A nanobody against Protein C10 from Alexandrium catenella

The surface that the nanobody covered on Protein C10 was mostly helical and rich in methionine, whose flexible, nonpolar side chain molds itself to neighboring groups. Polar residues lay among the methionines. All structures here were computed, and the effects of substitutions on binding were judged by a model rather than measured.

Target sequence, possibly one domain of the protein: MAAAAPPQLTKDQAKECLTTAVALFEKAENKQKLSDIVAECNKVEDPMQQQMLKMTKLIPEASSMLGSELEKYGFTKDSLMMGMMQVNMLSMGDDEMQAQCKRVMSFLSGNFDA

Starting nanobody: QVQLVESGGGLVQAGGSLRLSCTASGRTFSDYNMAWFRQAPGKERDRVSAINADGSFTWYHDSVKGRFTISRDNAKNTVYLQMNSLKPEDTAVYYCAARAFSGGLVEVGDTYWGQGTQVTVSS

The two are predicted to dock like this:
């Protein structure tokens, strides 16, 4: 049985998700956990294997940090990427949301400065 | 760089239908999430519908759910908006928009916009 499709977000819900994600990832203990995972994934030289490790290790941890915020929108840690896709689509034409997306991507790329 | 051209707008009676097309040129179309926006005179540009790169997920504003259908044909570099049961409040310039999205990363690049196509729904 395939996992249920994630629910459609409104723009306001997507903004709330982004604001929450940035705030949670900015906490020092969460930054350290994500940084450690990224460093371990980056030790793998094969780009495809490295990407698979990020999908299987980084994304579930990031989803766990978001806790109930994603669940109230109907997302699980297995559907985080679909949620990020929706937020990308909803950020079109909104400078604040695009900046928040960039900050989230910085965390997921291992760049925690700022 | 992506260039987007909309077509298919026009004047239609309330209850009627139109199909908008947006054809992309330049970069690979299949890397882009696509959207339709609309802007009525004196109003901000509103999101109408969106579709992800491979077409597996669609998004609709509540005001158009059940009446509008977004689709894409990546072989033709084209996204469509089938608009049924049109109402006078659907009157607007409709814009196509595109933004890249890579797999495990959220792409924060420019949003590309078409020039727009006018849709006018008479009562």
């Amino acid at each position: 049985m395939a996992a249920a499709a994630p629910p459609q977000l409104t723009k306001d819900q997507a903004k709330e998700c982004l604001t929450t994600a940035v705030a949670l990832f900015e906490k020092a203990e969460n930054k350290q956990k994500l940084s450690d995972i990224v460093a371990e994934c980056n030790k793998v030289e094969d780009p495809m294997q490295q990407q698979m490790l990020k999908m299987t290790k980084l994304i579930p941890e990031a989803s766990s940090m978001l806790g109930s915020e994603l669940e109230k929108y109907g997302f699980t840690k297995d559907s985080l990427m679909m949620g990020m896709m929706q937020v990308n689509m909803l950020s079109m034409g909104d400078d604040e949301m695009q900046a928040q997306c960039k900050r989230v991507m910085s965390f997921l790329s291992g760049n925690f400065d700022a | 760089q992506v260039q987007l051209v909309e077509s298919g707008g026009g004047l239609v009676q309330a209850g009627g239908s139109l199909r908008l097309s947006c054809t992309a040129s330049g970069r690979t179309f299949s890397d882009y999430n696509m959207a339709w926006f609309r802007q009525a005179p004196g109003k901000e540009r509103d999101r109408v519908s969106a579709i992800n790169a491979d077409g597996s997920f669609t998004w609709y504003h509540d005001s158009v759910k059940g009446r509008f259908t977004i689709s894409r044909d990546n072989a033709k570099n084209t996204v469509y908006l089938q608009m049924n049961s049109l109402k006078p409040e659907d009157t607007a310039v409709y814009y196509c928009a595109a933004r890249a999205f890579s797999g495990g990363l959220v792409e924060v690049g420019d949003t590309y916009w078409g020039q727009g196509t006018q849709v006018t729904v008479s009562s």

Numbering runs sequentially along each chain and follows no antibody scheme. Substituted residues belong to the binder, and the residues they touched belong to the target. At the start, the binder's CDR1 and CDR2 loops lay mainly against the target's Met82 to Met92, while CDR3 reached from Met84 to Met105.

Round 1 made A100F and G103P in CDR3, where Ala100 had grazed Asn88 and Gly103 had grazed Met81. Predicted binding was stronger, and both were kept. Pro103 packed on Met81, Phe100 still only brushed Asn88, and the binder's Phe101 reached Met105. Proline may have stiffened the loop while adding nonpolar surface, though neither substitution was tested alone.

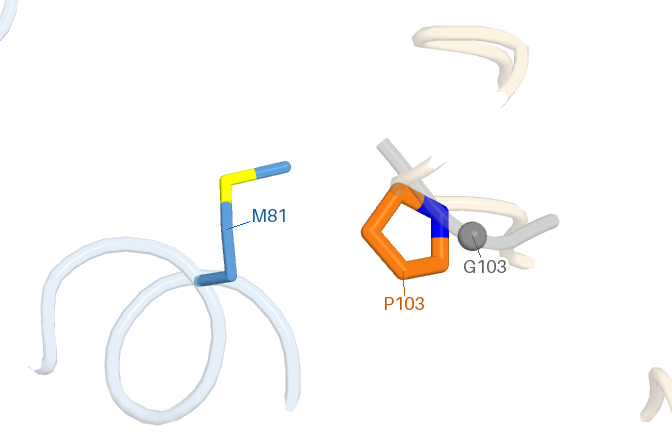
G103P beside the target's Met81, with the old side chain gray, the new one orange and target residues blue. Each close-up shows one of several predicted models, with close polar atoms joined by dashes; some don't hold up in repeat predictions, and the text doesn't count them.

Round 2 tried A35F in CDR1 and E107L in CDR3. Ala35 had rested on Met92, and Glu107 had barely reached Met105. The pair was predicted to destabilize the complex and was dropped. With no reliable pose, the cause was uncertain, but a phenyl ring may have been too large for the alanine's space.

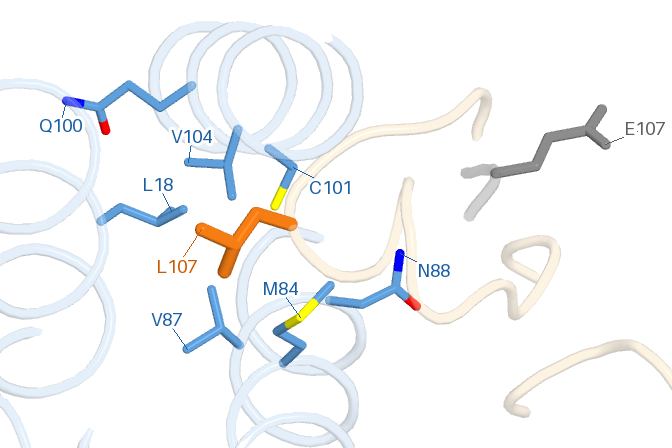
E107L with the variant laid onto the earlier design's pose, near target residues including Met84, Val87, Asn88 and Cys101.

Round 3 combined A53Y and W59V in CDR2 with R99N in CDR3. Ala53 had no steady contact, Trp59 had packed on Gln8 and Leu90 and hydrogen-bonded to the Leu9 backbone, and Arg99 had bonded to Ser91 while lying against Met92 and Gln98. Predicted affinity increased, and all three were carried forward. Tyr53 grazed Met85 and Val59 kept only Gln8, but Asn99 hydrogen-bonded to both the side chain and backbone of Asn88 and packed on Met92. The binder's Phe100 and Val108 also engaged Asn88, while its Asn33 and Arg47 lost hydrogen bonds. A closer CDR3 fit around Asn88 probably outweighed those losses.

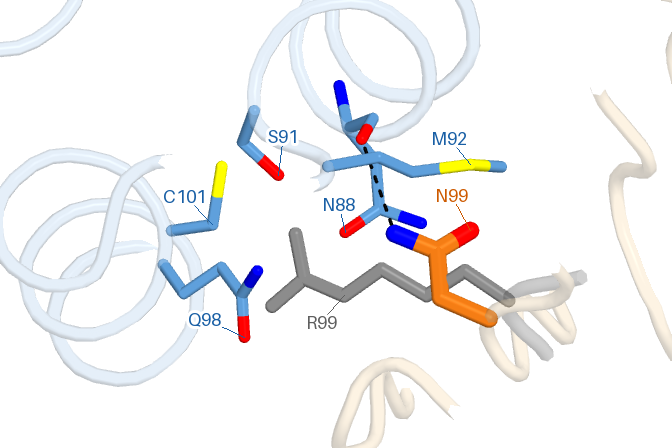
R99N among the target's Asn88, Ser91, Met92, Gln98 and Cys101.

Round 4 introduced N52M, Y53M and N99H. Asn52 and Tyr53 had touched Met85, and Asn99 had held Asn88 and Met92. This variant was predicted to bind more weakly and was set aside. Both new methionines packed on Met85, and the one at 52 also reached Met82 and Gln86. His99 lay against Asn88, Met92 and Gln98 without hydrogen bonds, so the added packing apparently could not replace the lost polar pairing.

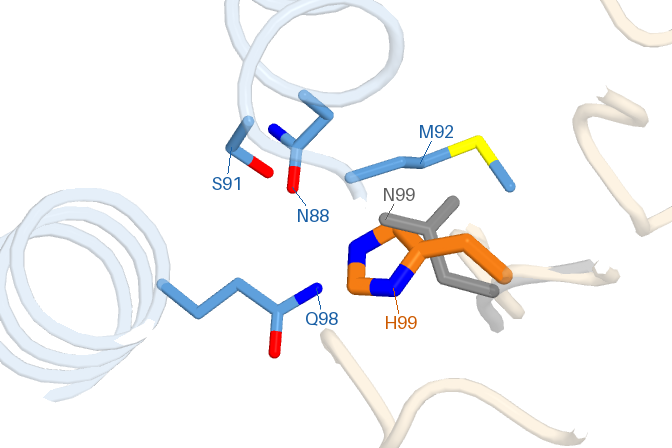
N99H with the target's Asn88, Ser91, Met92 and Gln98.

In round 5, A98F, N99T and T111H altered CDR3. Ala98 had brushed Met92, Asn99 had bonded to Asn88, and Thr111 had packed on Met92 and bonded to Gln98. Predicted affinity decreased sharply, and none was kept. The model found no dependable placement, though two larger rings near Met92 could have caused crowding.

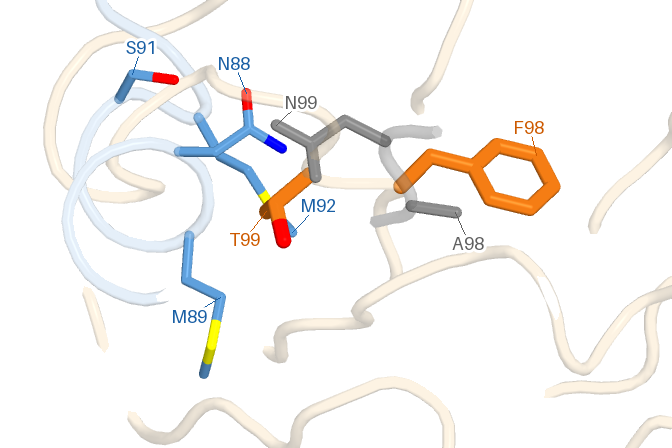
N99T and A98F with the variant laid onto the earlier design's pose, beside the target's Asn88, Met89, Ser91 and Met92.

Round 6 brought N33S, N52D and D110Y. Asn33 had packed on Met89 and Asn52 on Met85, while Asp110 in CDR3 had formed a salt bridge with Lys102. Predicted binding was far weaker, and the set was discarded. The pose was again uncertain. Removing the salt bridge and placing a charge beside methionine were both plausible costs.

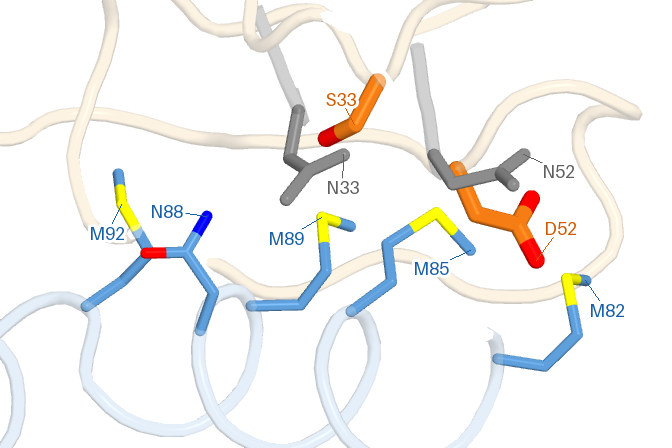
N52D and N33S near the target's Met82, Met85, Asn88, Met89 and Met92.

Round 7 made only N52S, at the residue resting on Met85. It was predicted to stabilize the complex and joined the best design so far. Ser52 packed on the same methionine, so the contacts did not explain the gain. A smaller side chain may simply have fitted more comfortably.

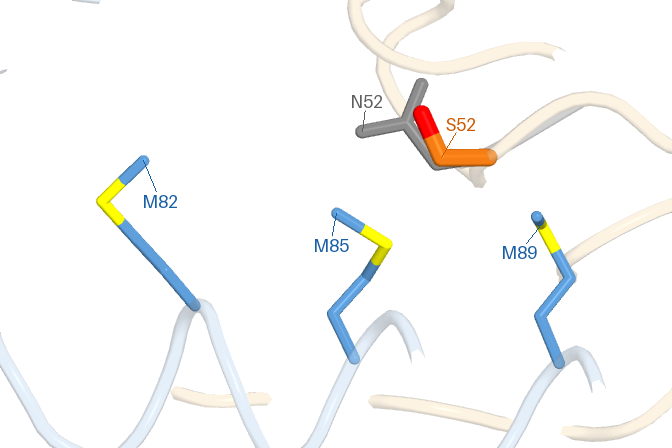
N52S beside the target's Met82, Met85 and Met89.

Round 8 tested A50Q and V59I in CDR2 with G104R in CDR3. Ala50 had packed on Met89, Val59 had grazed it, and Gly104 had no stable partner. The variant was predicted to bind more tightly and became the best design so far. Gln50 added a hydrogen bond to the Met89 backbone, Ile59 packed on Met89 and Leu90, and Arg104 skimmed Gln51 and Met55. The binder's Ser52 also reached Met89. Fuller coverage of that methionine likely helped, even though the binder's Arg47 now sat near the like-charged Lys11.

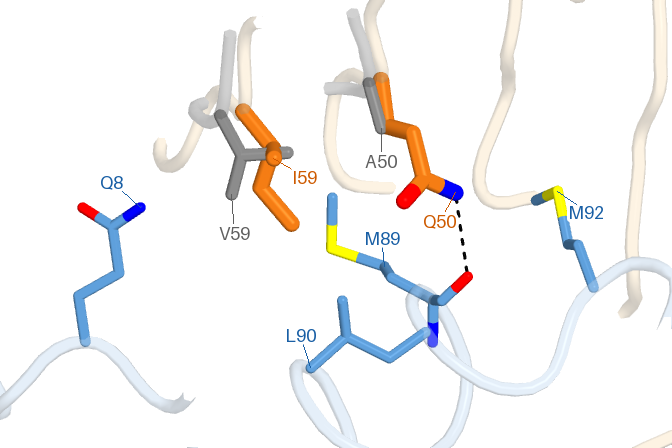
A50Q and V59I with the target's Gln8, Met89, Leu90 and Met92.

Round 9 made T111W alone. Thr111 had packed on Met92 and hydrogen-bonded to Gln98 through both its side chain and backbone. A large decrease in predicted affinity followed, so threonine stayed. Trp111 kept Met92 but lost the Gln98 bonds, and the binder's Asn99 lost Met92 and the Asn88 backbone. The bulky ring seemed to disturb its neighbor as well as removing a useful hydroxyl.

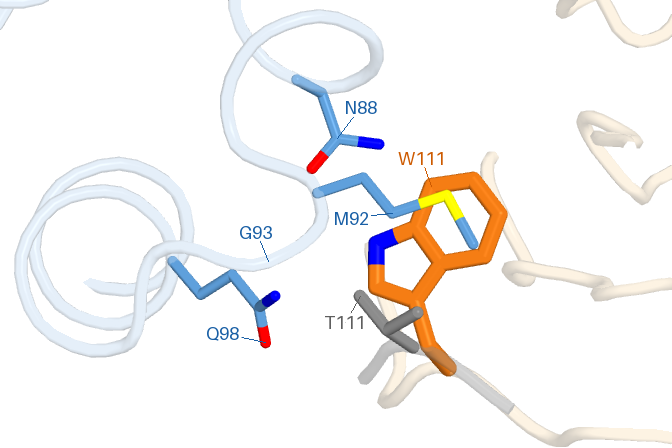
T111W among the target's Asn88, Met92, Gly93 and Gln98.

Round 10 joined S52H, I59V and D110E. Ser52 had touched Met85 and Met89, Ile59 had covered Met89 and Leu90, and Asp110 had paired with Lys102. Together they were predicted to destabilize the complex greatly, and they were dropped. His52 and Glu110 preserved the old contacts, but Val59 only grazed Gln8, and the binder's Gln50 lost its bond to Met89. Thinner packing and a bulkier residue at 52 may have unsettled CDR2.

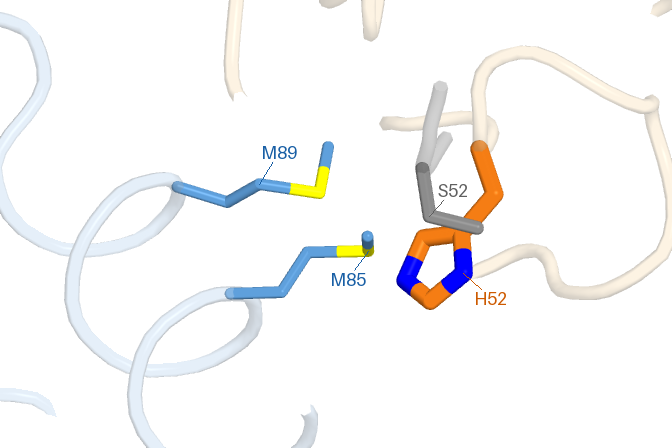
S52H beside the target's Met85 and Met89.

Round 11 restored starting residues through Q50A, N99R and P103G. Gln50 had bonded to Met89, Asn99 had bonded to Asn88, and Pro103 had rested on Met81. Predicted binding was weaker, and the reversions were not kept. Ala50 barely reached Met89, and Gly103 left Met81. Arg99 bonded to Ser91 and the Asn88 backbone, but no longer to the Asn88 side chain. Any of these losses could have contributed.

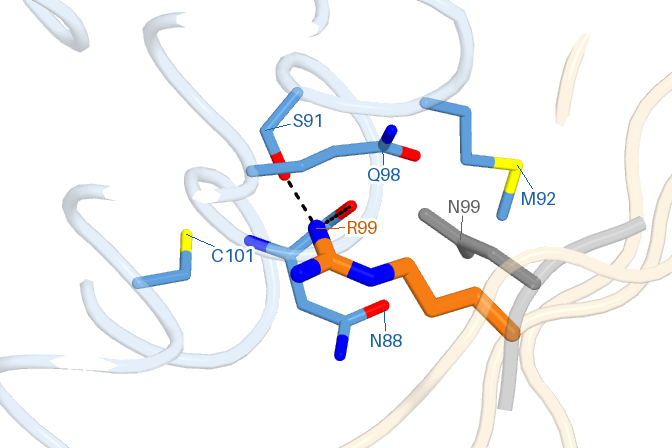
N99R with the target's Asn88, Ser91, Met92, Gln98 and Cys101.

Round 12 applied F101A, L105N and V108N to CDR3. Phe101 had packed on Met81, Met84, Met85 and Asn88, and Val108 on Asn88, Cys101, Lys102 and Met105. Leu105 had no steady contact. Predicted affinity decreased, and the earlier residues stayed. Ala101 merely brushed Asn88 and neither new asparagine found a partner, suggesting that this largely nonpolar patch had lost its cover.

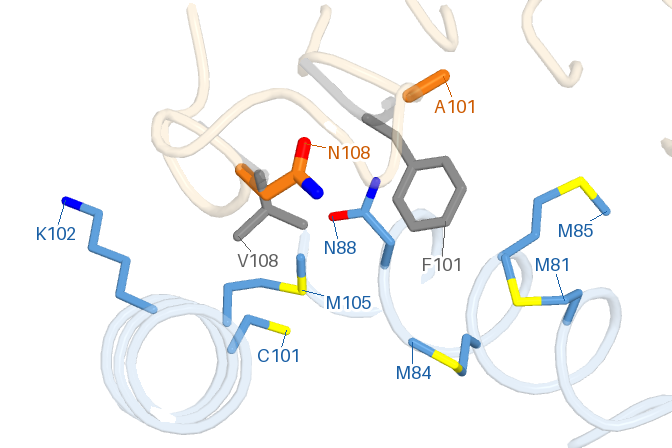
F101A and V108N near target residues including Met81, Met84, Met85, Cys101 and Met105.

Round 13 tested N99K by itself, replacing the asparagine bonded to Asn88. The variant was predicted to bind more weakly and was not adopted. Lys99 bonded to Ser91 and Gln98 instead and only packed on Asn88, while the binder's Asp110 lost its salt bridge. This single substitution suggested that a short amide paired with Asn88 suited the site better than a long, charged chain.

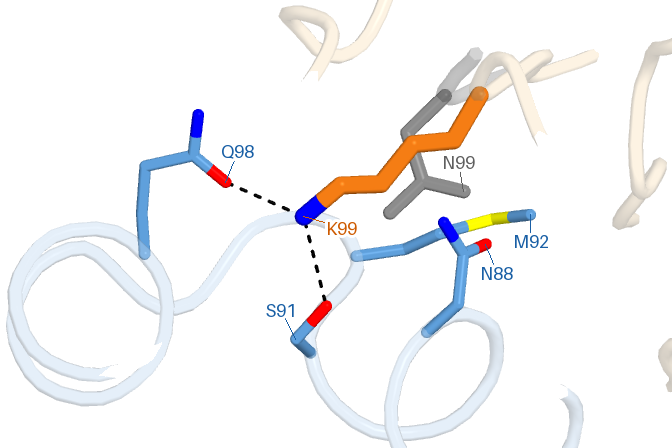
N99K among the target's Asn88, Ser91, Met92 and Gln98.

Round 14 paired N99D with F101L. Asn99 had bonded to the side chain and backbone of Asn88, and Phe101 had spanned Met81, Met84, Met85 and Asn88. Predicted binding became much weaker, and both were dropped. Asp99 lost the backbone bond, plausibly because aspartate cannot donate a hydrogen bond to a carbonyl. Leu101 reached only Met85, a likely further cost.

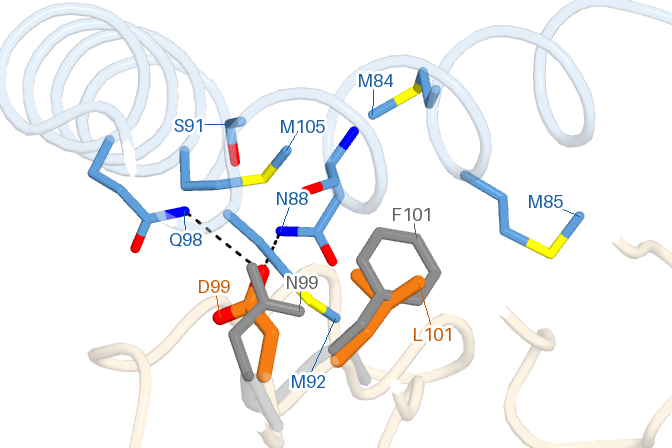
F101L and N99D with target residues including Met84, Met85, Asn88 and Met92.

Round 15 used F101R and D110E, replacing the ring on the methionines and the partner of Lys102. The pair was predicted to destabilize the complex and was set aside. Arg101 kept only a bond from its backbone to Asn88, Glu110 grazed Gln98 with no salt bridge, and the binder's Val106 left Met105, Leu108 and Ser109. A charged group probably suited the methionines poorly.

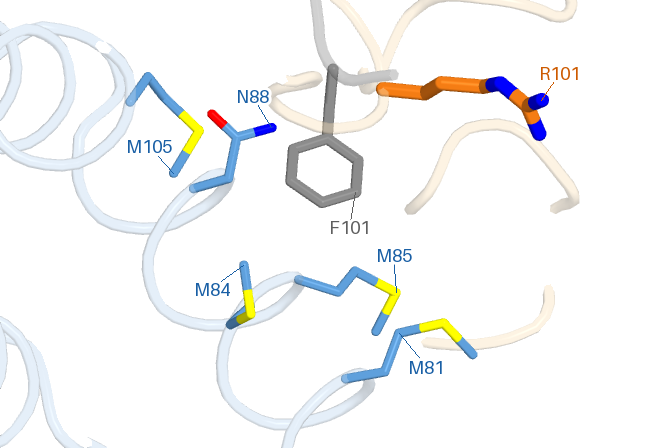
F101R near the target's Met81, Met84, Met85, Asn88 and Met105.

Round 16 made S52N and F101Y. Ser52 had lain on Met85 and Met89, and Phe101 on Met81, Met84, Met85 and Asn88. Predicted affinity decreased, so neither was retained. Asn52 kept the same partners, but Tyr101 and the binder's Pro103 both lost Met81. Because S52N undid the gain of round 7, the tyrosine's hydroxyl could not be blamed with certainty.

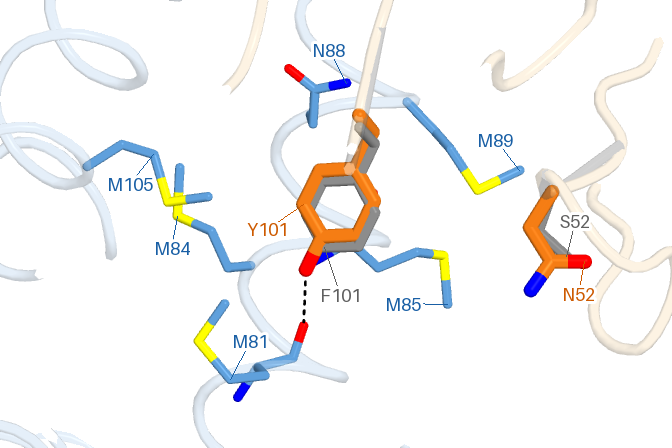
F101Y and S52N with target residues including Met81, Met84, Met85 and Met89.

Round 17 combined S52R, F57L and R104L. Ser52 had touched Met85 and Met89, Phe57 in CDR2 had packed on Gln8, Met85, Gln86 and Met89, and Arg104 had skimmed Gln51 and Met55. This variant was predicted to bind far more weakly and was discarded. Arg52 added Met82 and the Leu104 backbone bonded to Gln51, but Leu57 only grazed Gln8 and Gln86, and the binder's Ile59 left Met89. Losing the broad aromatic face was a likely cause.

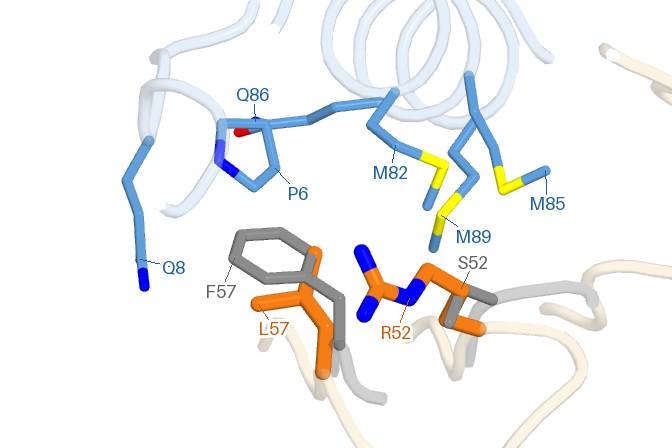
F57L and S52R near target residues including Gln8, Met82, Met85, Gln86 and Met89.

The best design overall came from round 8 and carried A50Q, N52S, A53Y, W59I, R99N, A100F, G103P and G104R. Its modelled interface was confident, and its predicted binding was far stronger than that of the starting nanobody.

Final nanobody: QVQLVESGGGLVQAGGSLRLSCTASGRTFSDYNMAWFRQAPGKERDRVSQISYDGSFTIYHDSVKGRFTISRDNAKNTVYLQMNSLKPEDTAVYYCAANFFSPRLVEVGDTYWGQGTQVTVSS

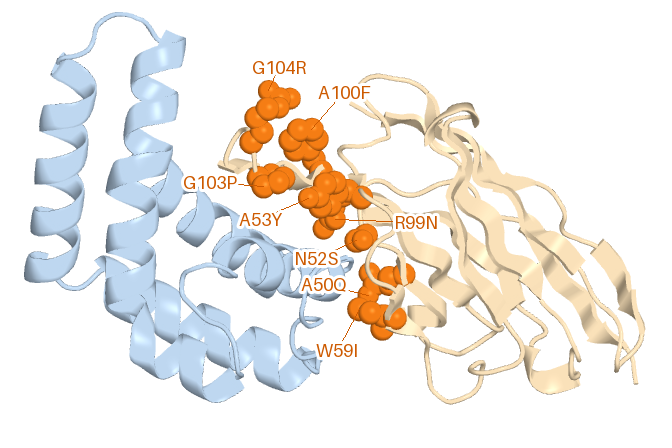
The whole final complex, with the target pale blue, the binder pale orange and side chains that differ from the start as orange spheres.

The predictions favored nonpolar cover for the target's methionines: phenylalanine at binder positions 57 and 101, isoleucine at 59, proline at 103 and valine at 108. Around that packing they favored well-placed polar partners, with Gln50 at the Met89 backbone, Asn99 at Asn88, Thr111 at Gln98 and Asp110 at Lys102, and a small serine at 52. Single substitutions supported the choices at 52, 99 and 111, while the rest were inferred from combined changes. The predictions argued against bulky rings near the target's Met92, charged side chains facing its methionines, shrinking either phenylalanine, and giving up the hydrogen bonds to Asn88.